# Minibinder mutations against 5-hydroxymethyl-dUMP N-hydrolase

The target was 5-hydroxymethyl-dUMP N-hydrolase.

Target sequence: MAAAMVPGRSESWERGEPGRPALYFCGSIRGGREDRTLYERIVSRLRRFGTVLTEHVAAAELGARGEEAAGGDRLIHEQDLEWLQQADVVVAEVTQPSLGVGYELGRAVAFNKRILCLFRPQSGRVLSAMIRGAADGSRFQVWDYEEGEVEALLDRYFEADPPGQVAASPDPTT

Starting binder sequence: QRRASAEEREDARALLLFLIRSGLEEGLVDEEDRKELMEEFYEEAEKPGGNLTKAVDRFFEIVEKRRQ

Modelled complex:
Amino acid sequence: MAAAMVPGRSESWERGEPGRPALYFCGSIRGGREDRTLYERIVSRLRRFGTVLTEHVAAAELGARGEEAAGGDRLIHEQDLEWLQQADVVVAEVTQPSLGVGYELGRAVAFNKRILCLFRPQSGRVLSAMIRGAADGSRFQVWDYEEGEVEALLDRYFEADPPGQVAASPDPTT
Amino acid sequence: QRRASAEEREDARALLLFLIRSGLEEGLVDEEDRKELMEEFYEEAEKPGGNLTKAVDRFFEIVEKRRQ
């Protein structure tokens, strides 16, 4: 099957490497440009630990049948679920309340994903009980942080439990 | 002037793609915006002295207009 080349202009753009952990990052952008630097720092740091899933997998040009008008939200929904299924770790910035982030976290739990939620108490917000109460200290973790500490926090999280290095115990013989 | 390093370009690309996805999910960015923002990003990323943050700045201009 010949896929149309995406308009990346260069075949050298990274699309992910086999063997690297796949990371899915979500967070609200309703805080506006004040969050730009924070998100830049988080995304850049996450890329040191794995491939951040950021592209539409099915980014095909829309056909003459008007799928653009009818299929946009469906495509976004389906692509997000596909990325969540591929992820080894889901990282969510949860300081700004978001229905979208909450939905994605619910699906990540249903897919039995390893989840890290990042919350900034200095925002003055109170984190949803649905998120904070889901923390189990293992597969679902909620870490409070201050803005200047986010890289160090991510380093500690991934060093303590590197993706793919917490392998199942060897099968006991009997 | 030099083109930005591969790492700088990939970091900038990953940030923009995350932002656009979040904007699509929240109904603040549409598919036409995505196409235009990505085209602007690649144009800037491939030229000497290009501005890797131009599309990100425009993304936030769009979002701030639409969130009222």

All structures and outcomes here were computed from models of the binding interface, and none was measured.

## The first helix and the loop after it

The first candidate carried A14→I + E26→Y, both in the binder's first helix. A14 had only grazed target V43, R47 and T54, while E26 had rested against target I29 and R30 and formed a salt bridge with the arginine. The pair scored far below the starting design. No reliable bound structure emerged, and this result alone could not separate the mutations.

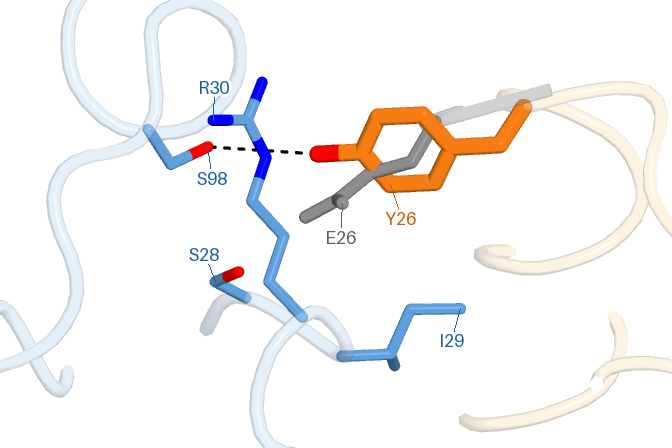
E26→Y near target S28, I29, R30 and S98, with the old side chain in gray, the new one in orange and target residues in blue. Throughout, dashed lines are the polar contacts of just the one model drawn; only those that persist from model to model count as bonds in the text.

E26→Y was then made alone, replacing the same partner of target R30. It was predicted to diminish binding sharply, again without a dependable pose, so it was enough to account for the previous result. Tyrosine cannot keep the salt bridge, and its ring may have been too bulky beside this target loop.

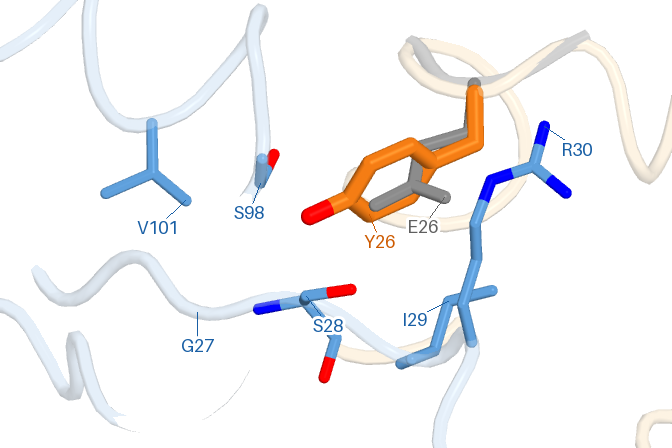
E26→Y laid onto the earlier design's pose, near target S28, I29, R30 and S98.

R13→F replaced a first-helix arginine that lay against target W13 and formed a salt bridge with target E55. The change was computed to be unfavorable. Phenylalanine kept the W13 contact and reached target V6, and binder E10 gained a salt bridge with target R47. These gains apparently did not make up for losing the charge pair with E55.

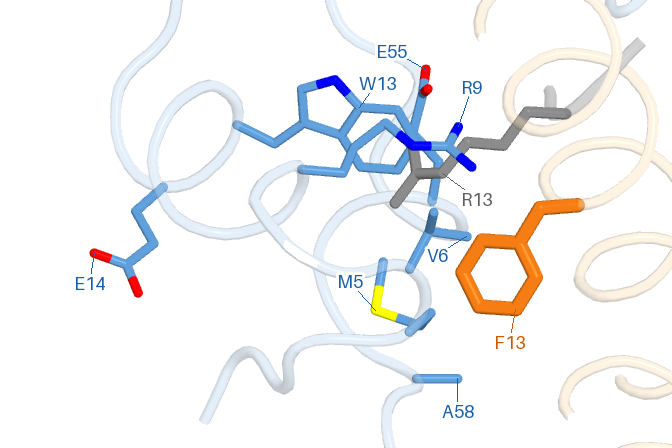
R13→F among target V6, W13, E14 and E55.

In the loop after the first helix, L28→F altered a residue that leaned on target R30. This candidate scored about level with the starting sequence, which remained the working design. The ring touched both target I29 and R30, and binder R21 met target D80. However, binder E26 lost contact with I29, and binder E64 lost its hydrogen bond to the backbone of target R33. The gains and losses may have cancelled.

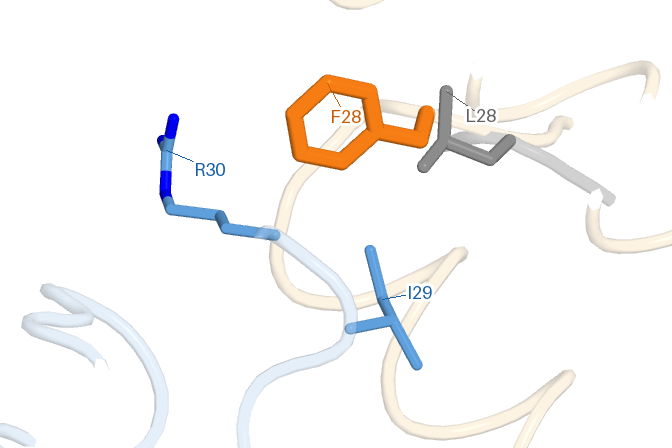
L28→F beside target I29 and R30.

## The third helix against target R36 and I29

V56→Y put an aromatic ring in the binder's third helix, where valine had sat against target R36. The mutation was computed to be strongly unfavorable. The binder could not be placed with confidence, so new contacts were unknown, but a space suited to valine may have had no room for tyrosine.

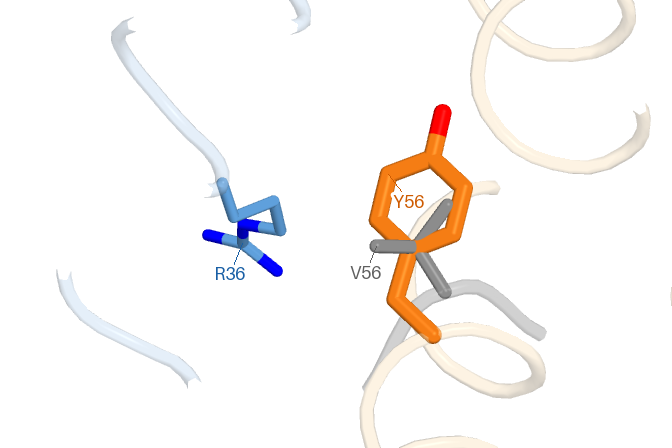
V56→Y beside target R36.

One turn along, F59→Y added a hydroxyl to a ring that touched target I29. The candidate scored far below the working design and gave no trustworthy pose. One possibility is that the hydroxyl fell in nonpolar surroundings without a hydrogen-bond partner, disturbing the interface or the binder's own core.

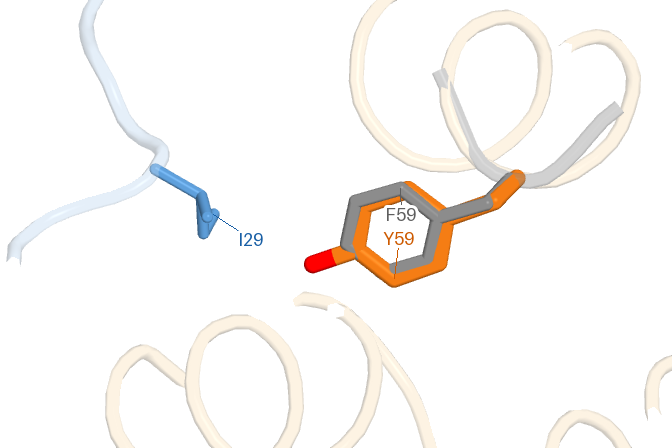
F59→Y laid onto the earlier design's pose, beside target I29.

## The first helix against the target's strands and R47

E10→K + F18→Y changed two first-helix residues. E10 had contacted target W13 and hydrogen-bonded to the backbone of target E14, while F18 had nestled among target F25, C26, G27 and Y39. Together they were predicted to diminish binding greatly, and the bound arrangement was left uncertain. The charge reversal, a hydroxyl in a close-fitting site, or both could have been responsible.

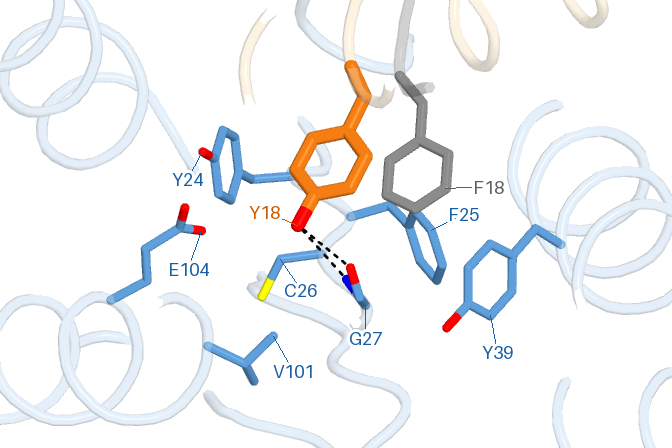
F18→Y among target F25, C26, G27 and Y39.

D11→P replaced an aspartate early in the first helix that touched target S44 and formed a salt bridge with target R47. Predicted binding was essentially unchanged, and the mutation was not kept. Proline only brushed those residues. Binder R13 also lost its salt bridge with target E55, and binder E64 its hydrogen bond to the backbone of target R33. The contacts did not explain why these losses cost so little.

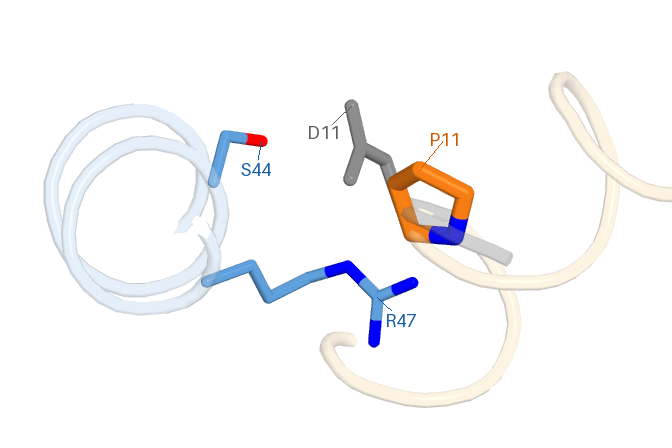
D11→P near target S44 and R47.

In R9→Q + A14→E, the arginine had lain against target W13, and the alanine had sat just within reach of target V43, R47 and T54. This combination scored far below the working design, with no credible placement of the binder. A carboxylate may have been costly to bury near V43, or glutamine may have covered W13 less well. Neither mutation was tested alone.

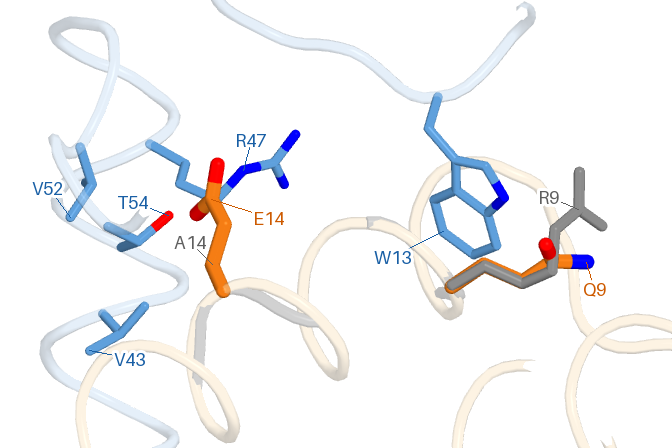
R9→Q + A14→E laid onto the earlier design's pose, near target W13, V43, R47 and T54.

## The third helix beside target R33

E61→D shortened an acidic side chain in the third helix that had made only glancing contact with target R33. It was predicted to boost binding, and the candidate became the working design. Aspartate formed a salt bridge with R33, probably because the shorter chain held the same charge in a better position. Binder E25 also gained a hydrogen bond to target Y24, and binder E64 a contact with target G32.

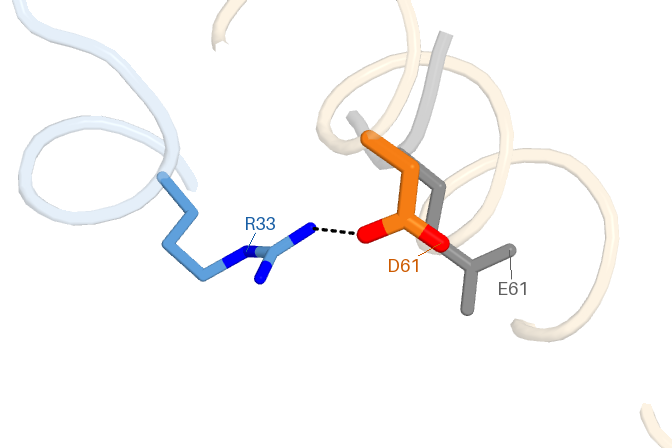
E61→D beside target R33.

## The first helix from target R47 to D80 and E104

A14→I was next tried alone on the new working design, where alanine still scarcely reached target V43, R47 and T54. The effect was computed to be about neutral, so alanine stayed. Isoleucine settled against target V43, R47 and V52, and binder E10 touched R47, but the contacts just gained by binder E25 and E64 disappeared. The site seemed to accept a larger nonpolar group without rewarding it.

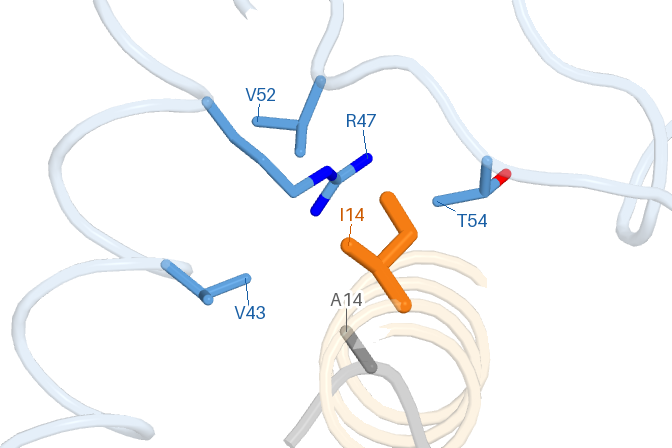
A14→I among target V43, R47, V52 and T54.

D11→S exchanged the aspartate paired with target R47 for a small, uncharged side chain. The candidate scored above the working design and replaced it. Serine hydrogen-bonded to target S44, and binder R21 came against target D80. A neutral hydrogen bond may have suited this spot better than the salt bridge, whose loss had also been tolerated with proline.

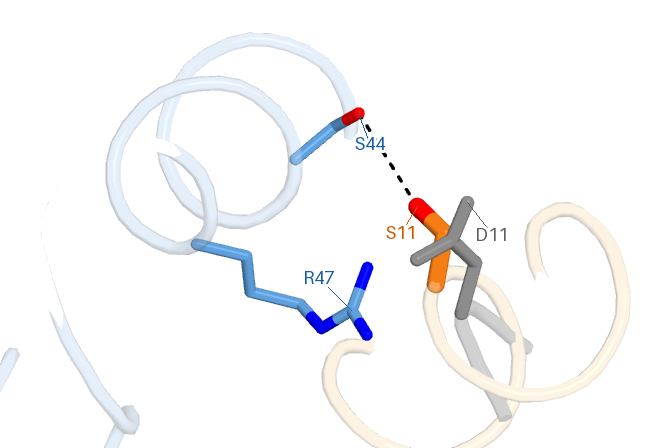
D11→S near target S44 and R47.

S11→N + E25→K changed that serine, with its bond to target S44, along with a glutamate farther down the helix that touched target D80 and lay close to the negative charges of both D80 and target E104. The pair was computed to be favorable and was carried forward. Asparagine rested against S44 and hydrogen-bonded to target R47. Lysine formed salt bridges with D80 and E104, hydrogen-bonded to target Y24 and touched target I76.

Elsewhere, binder E46 reached target E11, while the losses included the hydrogen bond from binder S22 to the backbone of target G27. Turning repulsion into attraction at position 25 was a plausible source of the gain, although neither mutation was isolated.

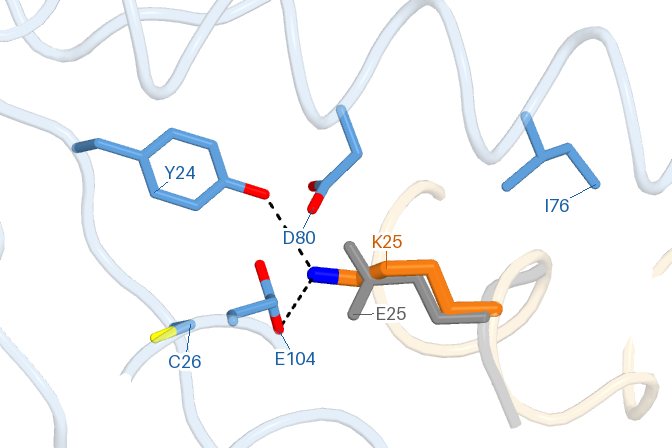
E25→K among target Y24, I76, D80 and E104.

## Around target R30, R36 and V43

F60→N put a small polar residue in place of a third-helix ring that had spread across target G32, R33 and R36. The mutation was predicted to diminish binding severely. Asparagine kept contact with R33 and hydrogen-bonded to R36. Contacts also changed farther away, as binder F18 reached target V43 and binder R21 lost a hydrogen bond to the backbone of target L53. The new polar contact probably could not replace the ring's broad packing surface.

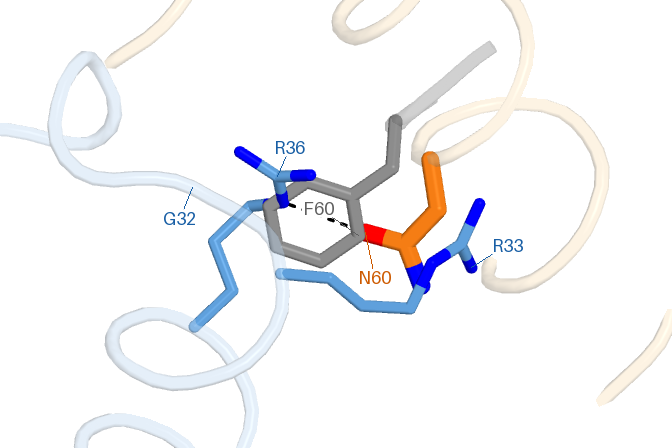
F60→N beside target G32, R33 and R36.

A14→M + R67→D combined mutations in the first and third helices. A14 had lightly touched target V43, R47 and T54, and R67 had hydrogen-bonded to the backbone of target R30. The candidate scored far below the working design. Methionine contacted target V43, R47, V52 and H56, and aspartate formed a salt bridge with R30, but the binder shifted as a whole. Although binder R21 gained a salt bridge with target D80, binder R3 and R9 lost theirs with target E11, and binder R9 left target W13. The shift may have outweighed the local gains, and either mutation could have caused it.

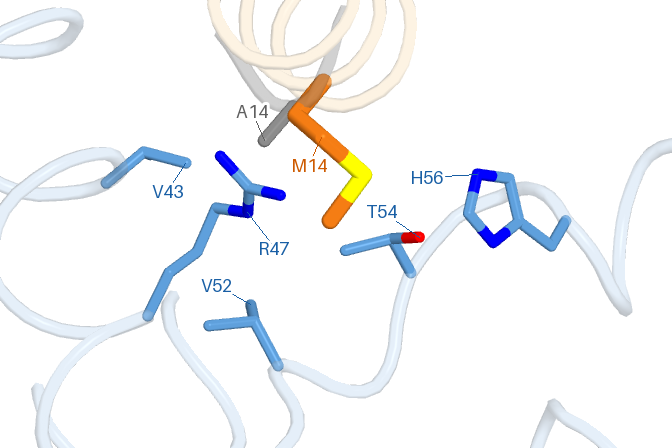
A14→M among target V43, R47, V52 and H56.

## The interface as a whole

The best design carried D11→N + E25→K + E61→D, with position 11 having passed through serine. It scored far above the starting design, and its interface was predicted with confidence.

Final binder sequence: QRRASAEERENARALLLFLIRSGLKEGLVDEEDRKELMEEFYEEAEKPGGNLTKAVDRFFDIVEKRRQ

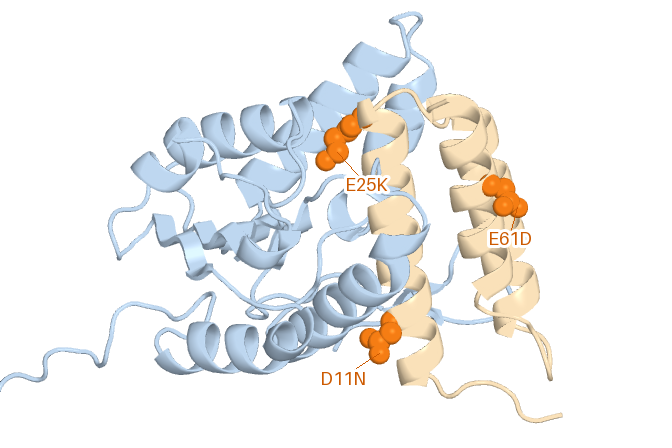
The final complex, with the target in pale blue, the binder in pale orange and the side chains that differ from the start as orange spheres.

The predictions favored a binder whose charges complemented the target's. That meant lysine at binder position 25 facing target D80 and E104, arginine at 13 facing target W13 and E55, glutamate at 26 facing target R30, and aspartate at 61 joining binder E64 at target R33. At position 11, they preferred a small, uncharged hydrogen-bonding residue to aspartate, despite the nearby target R47.

For packing, the favored design kept phenylalanine at 60 across target G32, R33 and R36, phenylalanine at 18 against target F25, C26, G27 and Y39, a compact valine at 56 and phenylalanine at 59. Binder F41, Y42 and A45 helped surround target W13, though they were never varied. Alanine sufficed at 14, where isoleucine brought no net gain.

The predictions disfavored tyrosine at binder positions 26, 56 and 59, phenylalanine at 13 and asparagine at 60. The pairs E10→K + F18→Y, R9→Q + A14→E and A14→M + R67→D were also strongly disfavored, with the share of each mutation unresolved. Added bulk often made new contacts, but these alone were not enough to raise predicted binding.